# Substitutions in a minibinder against a MazG domain protein

The starting design is an 88-residue helical minibinder, modelled against a MazG nucleotide pyrophosphohydrolase domain-containing protein from Oscillospiraceae. All structures here are predictions, and every effect on binding is computed from them rather than measured.

Target sequence: METIEFDKQPIEKALEDWGAEITGINTLLGCCELLAGLAEEATELAQAALKMRRTLDKSNPTPMTTGDASRNLNEEFADVLLCAAVLGFDREEIARIIREKAARWSTRLEEGCDNV

Starting design: MEILDEVLRFVEVKEGLDAAQKTHLIAHARVLIALDEAGDRAAFEQQLSRFEELVEFYLALSRSESNQAFYRELRALLRRVRREARAR

The two are predicted to dock like this:
């Protein structure tokens, strides 16, 4: 299994390609309005995740197919990413936090296995 | 308004800021310059409020002393911008 690290982050490339438009949106809306938008999209993402889960584990009836749920989940995730890019988080700080959280999650899973 | 040029230069020379944050700050300064030149007082006031709000947000997010000091000084510069705008 080779690691594909030379492929650049496609999400980052998409955001860079639309950087001027993203900056324009930042100047046209206030931070409080943008934060409210982020909260709205986060809520939609949460709903999409729950619907996707239901199509996979069949826990509740749903009219949405797994394919439809997957497309909806991708759309809401993209909306959250775009909102965050418009706000302008410090990407080095976010990356640092991601590494810390990933390490902690991995450690907790290994400890669970060791405690069998 | 000459202080807006000072604001723009202050942001432009700062190193160590996230590239997106820096780009957004520059854009806000340039929009204010354009609105001042156009004489659109209402739009200028609205945009200045957005810029001030953005600076508070980025200051709250900042974890480095250097960036915190930068945002505090930028906030002070924007307060000067507001005072000069009101004096007109």
């Amino acid at each position: 299994m080779e690691t594909i690290e030379f492929d650049k982050q496609p999400i980052e490339k998409a955001l860079e390609d639309w950087g001027a438009e993203i900056t324009g949106i930042n100047t046209l809306l206030g931070c409080c309005e943008l934060l409210a938008g982020l909260a709205e999209e986060a809520t939609e993402l949460a709903q999409a995740a729950l619907k996707m889960r239901r199509t996979l584990d069949k826990s509740n009836p749903t009219p949405m197919t797994t394919g439809d749920a997957s497309r909806n989940l991708n759309e809401e995730f993209a909306d959250v990413l775009l909102c965050a890019a418009v706000l302008g988080f410090d990407r080095e700080e976010i990356a640092r936090i991601i590494r810390e959280k990933a390490a902690r999650w991995s450690t907790r899973l290994e400890e669970g296995c060791d405690n069998v | 308004m000459e202080i807006l040029d000072e604001v723009l230069r202050f942001v432009e020379v700062k190193e160590g800021l996230d590239a997106a944050q820096k780009t957004h700050l520059i854009a806000h300064a340039r929009v204010l310059i354009a609105l001042d030149e156009a004489g659109d007082r209402a739009a200028f006031e609205q945009q200045l409020s957005r810029f001030e709000e953005l600076v508070e947000f980025y200051l709250a997010l900042s974890r480095s002393e250097s960036n915190q000091a930068f945002y505090r000084e930028l906030r002070a510069l924007l307060r000067r911008v507001r005072r000069e705008a009101r004096a007109r």

The binder sits mainly on its second and third helices, facing two stretches of the target. Along the first, binder His24 rests on target Thr23 and Asn26, and binder His28 hydrogen-bonds to that asparagine. Binder Gln47, Arg50 and Glu53 bond to the backbone of target Thr27, Leu28 and Cys31, respectively.

Along the second, binder Tyr58 and Gln21 bond to the backbone of target Leu87 and Gly88, and binder Asp18 forms a salt bridge with target Arg91. Binder Phe57 spans both stretches, contacting target Cys31, Leu35 and Leu87, while binder Leu61 lies against target Phe89.

Each mutant is compared with the parent sequence, meaning the best design up to that point. Substitutions always refer to the binder.

## Q21Y, Y58F, L61I and R63I

Together, Q21Y, Y58F, L61I and R63I are predicted to weaken binding greatly. The mutant has no reliable bound pose, so its contacts cannot be read. The changes remove the glutamine amide and tyrosine hydroxyl from positions that bond to the backbone of target Gly88 and Leu87. They also reshape the side chain against target Phe89 and remove a loop charge near target Arg96. Losing the backbone bonds is a plausible cause, but no single substitution can be blamed.

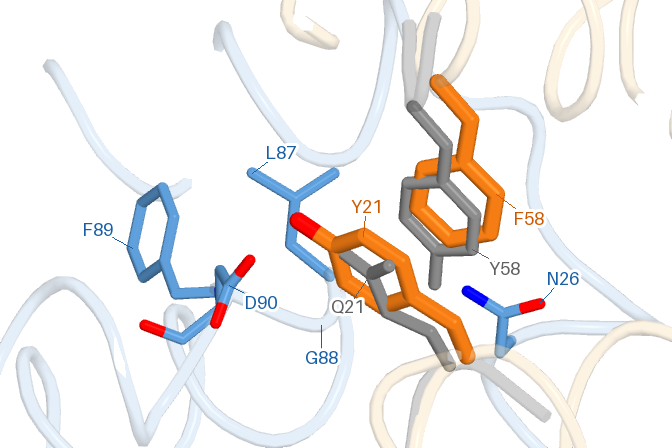
Q21Y and Y58F near target Leu87, Gly88 and Phe89, with old side chains in gray, new ones in orange and target residues in blue. The close-ups each come from a single predicted structure, whose polar contacts are dashed; only those that persist from model to model count as bonds in the text.

## E15R

E15R leaves predicted binding essentially unchanged. Neither glutamate nor arginine at this loop position makes a steady target contact, which probably explains why reversing the charge is tolerated. Binder Phe57 picks up a contact with target Phe89, without evident benefit.

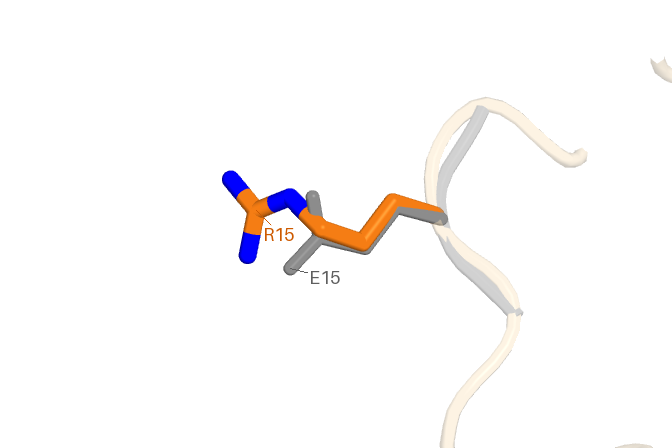
E15R, with no target residue close enough to be drawn.

## E53D

E53D is computed to be neutral. In helix 3, Glu53 lies along target Gly30, Cys31 and Cys32 and bonds to the Cys31 backbone, whereas the shorter aspartate only grazes Cys31. Binder Arg50 gains a contact with target Gly30. Either that compensates or the glutamate's contacts contribute little.

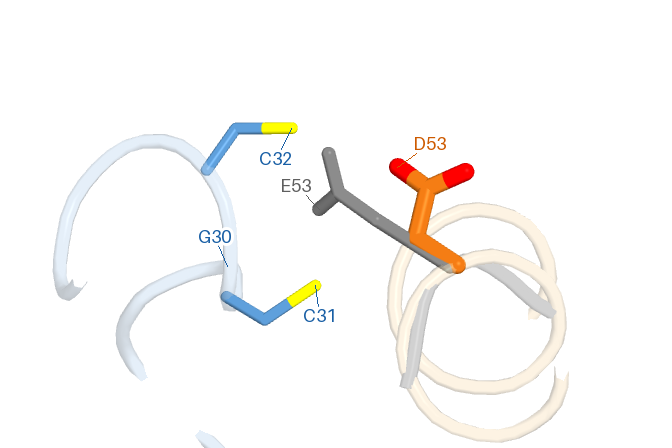
E53D beside target Gly30, Cys31 and Cys32.

## A19H

The A19H mutant is predicted to bind about as well as the parent sequence. Ala19, in helix 2, only brushes target Arg91, and the larger histidine ring gets no more out of that contact.

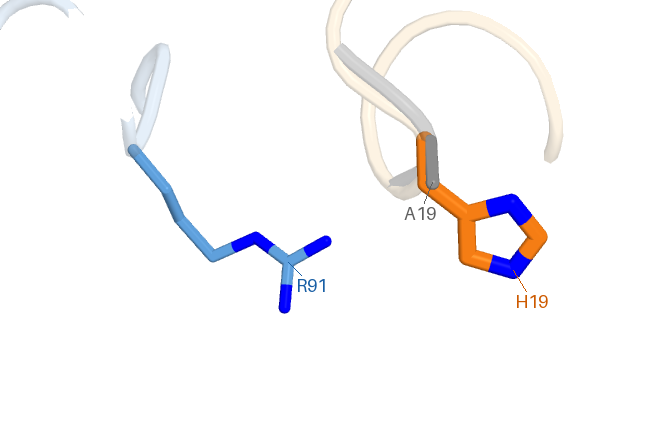
A19H near target Arg91.

## H24N, E53Q, L61Q and V81A

Combining H24N, E53Q, L61Q and V81A has no clear effect on predicted binding. Asn24 keeps target Asn26 but loses Thr23, and Gln53 retains only target Cys32. The polar Gln61 gives up leucine's close fit against target Phe89, while position 81 stays off the interface. Binder Tyr58 loses contact with target Gly88, but binder Gln21 settles against target Gly88, Phe89 and Asp90, which may offset the losses. The starting design remains the parent sequence.

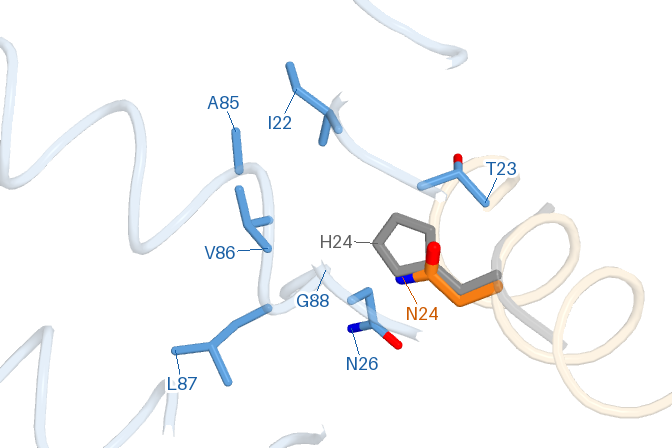
H24N among target Thr23, Asn26 and the Ala85 to Gly88 stretch.

## H24Y

H24Y is predicted to strengthen binding. Histidine at this helix 2 position contacts only target Thr23 and Asn26. Tyrosine keeps both, adds Ile22, Val86 and Gly88, and hydrogen-bonds to the backbone of Ala85. Its longer, hydroxyl-tipped ring appears to suit a site that offers both nonpolar surface and backbone polar groups, tying the two target stretches together. H24Y is carried forward.

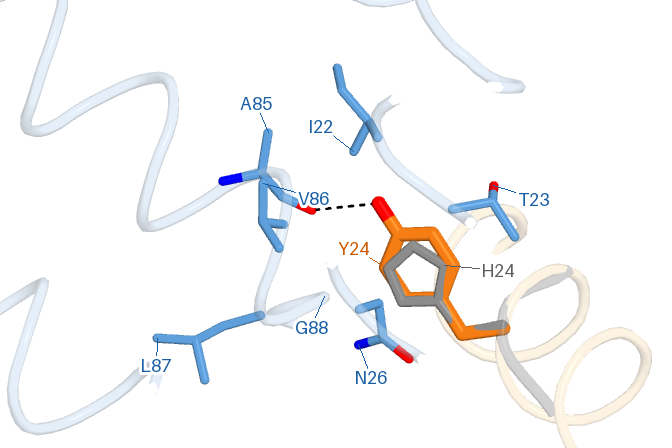
H24Y between target Ile22, Thr23 and Asn26 and the Ala85 to Gly88 stretch.

## Q21N

Q21N is computed to be unfavorable. Gln21, in helix 2, bonds to the backbone of target Gly88, whereas asparagine loses that bond and merely skims Gly88, Phe89 and Asp90. Binder Tyr24 also loses target Ile22 and Val86, and binder Arg63 leaves target Glu93. The amide is conserved, so its placement seems to matter more than its presence.

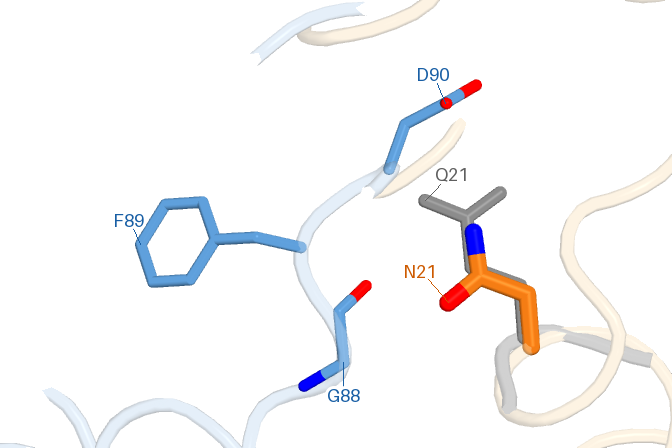
Q21N beside target Gly88, Phe89 and Asp90.

## A19G

A19G makes no appreciable difference to predicted binding. Glycine, like alanine, has only a glancing contact with target Arg91. Binder Arg63 is no longer close to the like charge of target Arg96, with no evident gain. Taken with A19H, this suggests that the side chain at position 19 matters little.

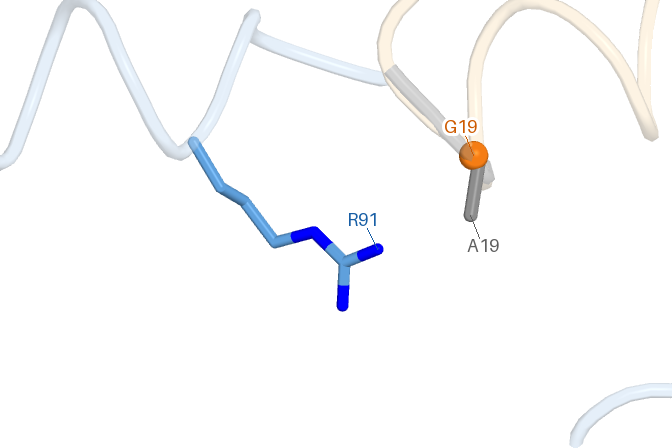
A19G near target Arg91.

## Q21F

The Q21F mutant is predicted to bind much worse, and no dependable pose emerges. A phenylalanine side chain cannot replace glutamine's hydrogen bond to the target Gly88 backbone, and its rigid ring may crowd that loop. This also makes Q21Y a likely contributor to the first mutant's result, although tyrosine is not tested alone.

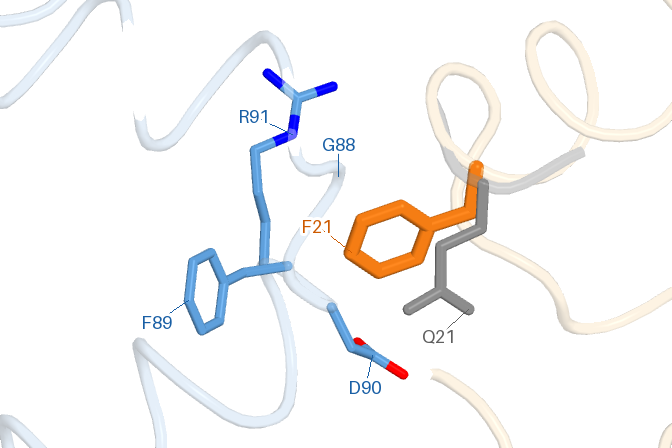
Q21F laid onto the earlier design's pose, beside target Gly88, Phe89, Asp90 and Arg91.

## R79E

Predicted binding is unaffected by R79E. The position lies in helix 4, and neither side chain holds a contact with the target. As with E15R, reversing a charge away from the interface appears to count for little.

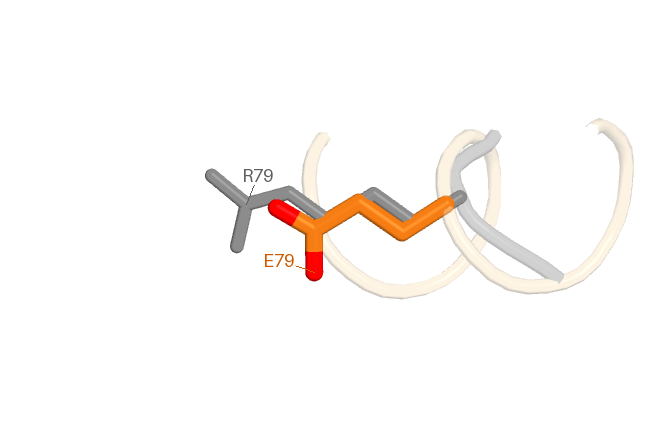
R79E, with no target residue within drawing range.

## A20R

A20R is computed to be favorable. Ala20, in helix 2, makes no lasting target contact. Arginine reaches target Glu12 to form a salt bridge and lies against Ala85, Gly88 and Arg91. It brings a positive charge close to Arg91, but the new ion pair and buried surface apparently outweigh that repulsion. Binder Arg63 also ceases to sit near target Arg96. A20R joins H24Y in the parent sequence.

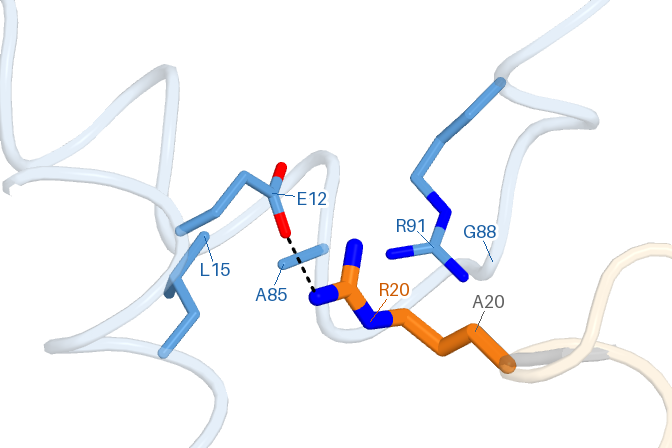
A20R with target Glu12, Leu15, Ala85, Gly88 and Arg91.

## Y24H

With Arg20 present, the reversion Y24H leaves predicted binding about the same. Histidine now does more than in the starting design: it contacts target Ile22, Thr23 and Asn26, and hydrogen-bonds to Thr23 and the backbone of Ala85 and Val86. These bonds may make up for tyrosine's lost packing on Val86 and Gly88. Binder Thr23 also meets target Thr23, and binder Arg50 bonds to the target Thr27 backbone. Tyrosine's advantage thus seems to depend on its neighbors, but the parent sequence keeps it.

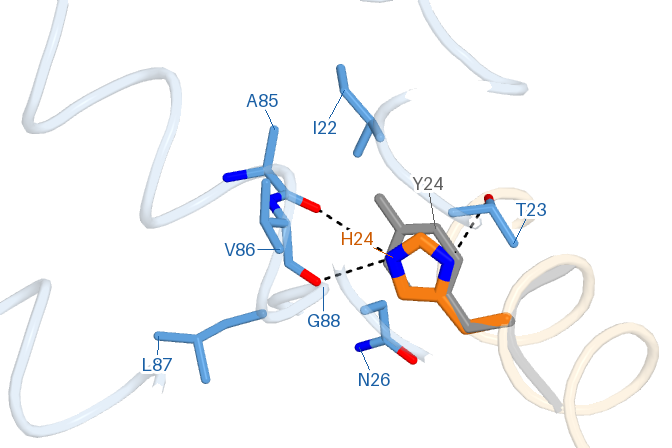
Y24H among target Ile22, Thr23, Asn26, Ala85 and Val86.

## Y24N, E53Q, A76S and L77M

The mutant carrying Y24N, E53Q, A76S and L77M is predicted to bind worse. Asn24 retains only target Asn26, and Gln53 loses glutamate's bonds to the backbone of target Cys31 and Cys32. Positions 76 and 77, in helix 4, stay clear of the target. Binder Arg20 loses its salt bridge to target Glu12 and its packing on Arg91, although the extra contacts of binder Thr23 and Arg50 seen with Y24H recur.

Asn24 and Gln53 are tolerated in the earlier combination, where the parent sequence has neither Tyr24 nor Arg20 contacts to lose. That points toward position 24 and its effect on Arg20, without isolating the cause.

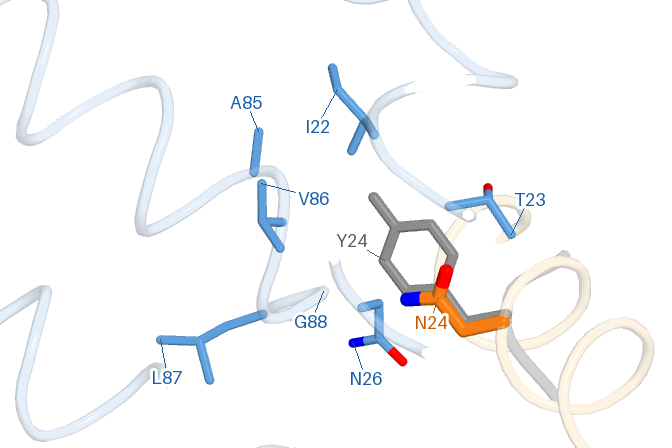
Y24N near target Ile22, Thr23, Asn26 and the Ala85 to Gly88 stretch.

## L4V, E6R, R50K and E53D

As a group, L4V, E6R, R50K and E53D are predicted to strengthen binding. The first two lie in helix 1, without steady target contacts. In helix 3, Lys50 keeps arginine's bond to the target Leu28 backbone and its contact with Gly30, while its packing shifts from Leu28 to Leu29. Asp53 gives up the backbone bonds to target Cys31 and Cys32 but still rests on Cys32.

Elsewhere, binder Gln21 and Phe57 gain target Phe89, and binder Tyr24 gains target Leu87. The shorter side chains at 50 and 53 may let the binder settle closer to this hydrophobic patch. E53D alone is neutral in the starting design, however, and no single change can be credited. All four are carried forward.

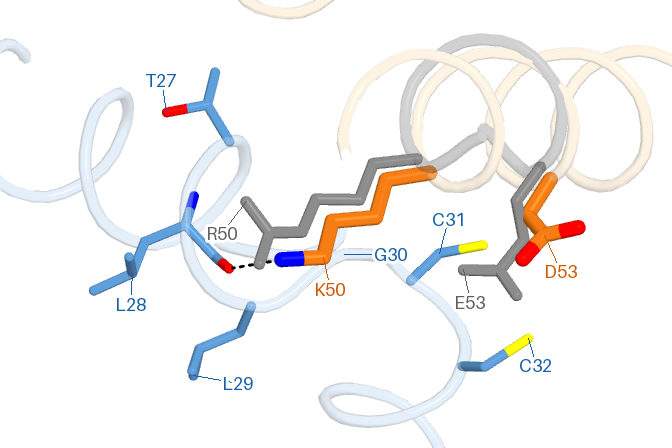
R50K and E53D along target Thr27 to Cys32.

## T23N

T23N is neutral for predicted binding. Threonine and asparagine at this helix 2 position each make only slight contact with the target's own Thr23. Binder Tyr58 gains a bond to the target Gly88 backbone, but no advantage follows.

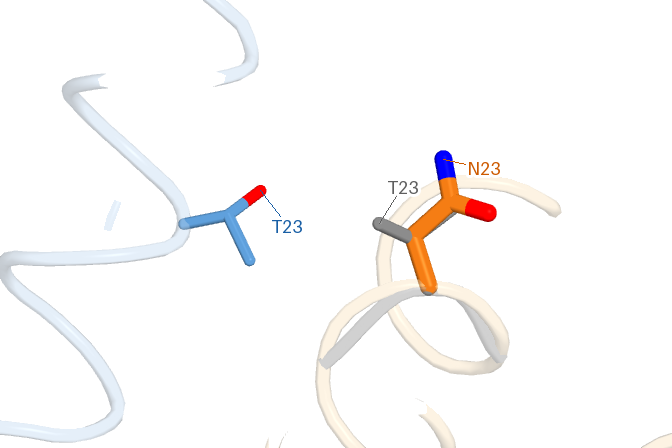
Binder substitution T23N opposite target Thr23.

## L54M

The L54M mutant is computed to be on a par with the parent sequence. Leu54, in helix 3, sits loosely near target Asn26, Cys31 and Leu87, while the more flexible methionine fits against Gly30 and Cys31. Binder Arg20 also gains target Leu15. However, binder Gln21 loses target Phe89 and Asp90, and binder Asp53 loses target Cys32, so the gains and losses may cancel.

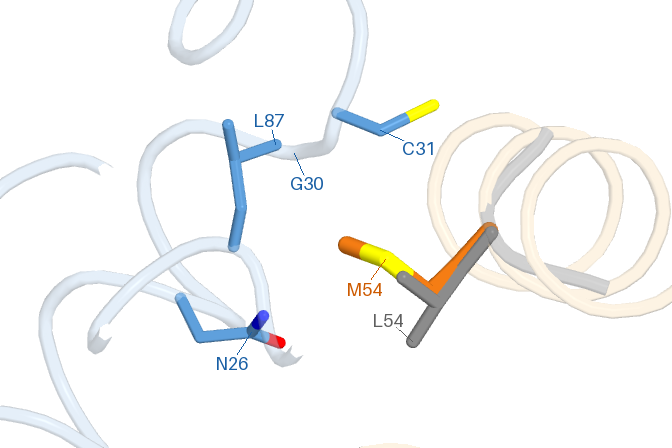
L54M with target Asn26, Gly30, Cys31 and Leu87.

## Y58R

Y58R is predicted to weaken binding. Tyr58, in helix 3, bonds to the target Leu87 backbone and lays its ring against Gly88. Arginine bonds to the Gly88 backbone instead, but loses the packing, and binder Tyr24 loses target Leu87. A flexible, charged side chain seems a poor replacement for a flat ring over this glycine, even when it supplies a hydrogen bond.

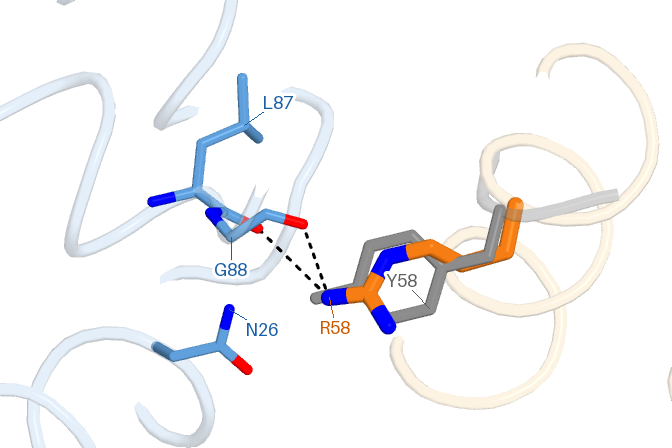
Y58R beside target Asn26, Leu87 and Gly88.

## Q21T

Q21T produces no clear change in predicted binding. Position 21 loses its packing against target Gly88, Phe89 and Asp90 but keeps the hydrogen bond to the Gly88 backbone. Threonine is small, so short length alone is unlikely to explain the Q21N result. Although the parent sequences differ, the tolerated residues share that bond, which appears to be the main requirement. Gln21 is retained.

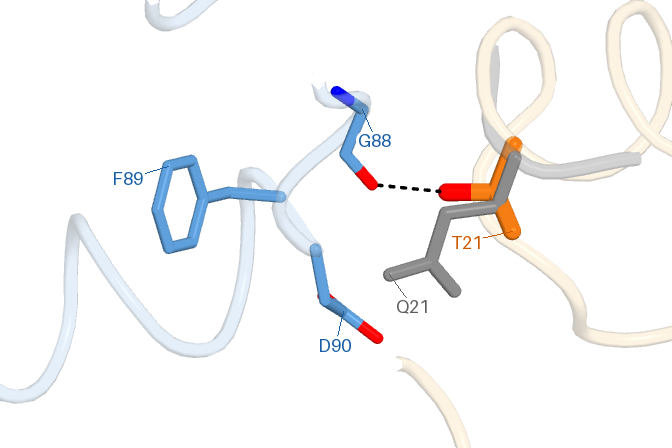
Q21T beside target Gly88, Phe89 and Asp90.

## The final design and what the target favors

The best design overall carries L4V, E6R, A20R, H24Y, R50K and E53D. It has a confidently modelled interface and is predicted to bind much better than the starting design.

Final design: MEIVDRVLRFVEVKEGLDARQKTYLIAHARVLIALDEAGDRAAFEQQLSKFEDLVEFYLALSRSESNQAFYRELRALLRRVRREARAR

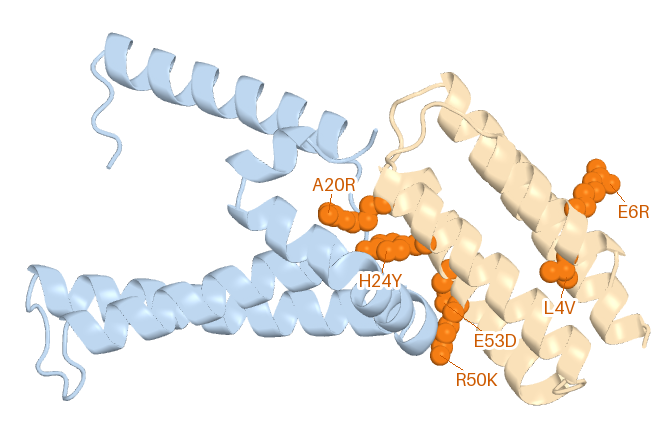
The final complex, with the target in pale blue, the binder in pale orange and side chains that differ from the start as orange spheres.

The predictions favor a binder that grips target Ala85 to Arg91 through backbone hydrogen bonds and close packing, while also covering Ile22 to Cys32. Binder position 20 favors a long, positive side chain that reaches target Glu12. Position 21 favors a polar residue able to bond to the target Gly88 backbone, either glutamine or threonine. Position 24 favors a hydrogen-bonding ring that spans both stretches: tyrosine, or histidine when Arg20 is present. Position 58 favors tyrosine over arginine against target Leu87 and Gly88.

Binder Asp18, His28, Gln47 and Phe57 keep their contacts from start to finish, although their importance is untested. Lys50 and Asp53 are favored only as part of a group, and positions 15, 19, 23, 54 and 79 tolerate the substitutions tried without predicted gain. The predictions argue against aromatic residues or asparagine at position 21, against arginine at 58 and, less certainly, against shrinking position 24 to asparagine once Arg20 is in place.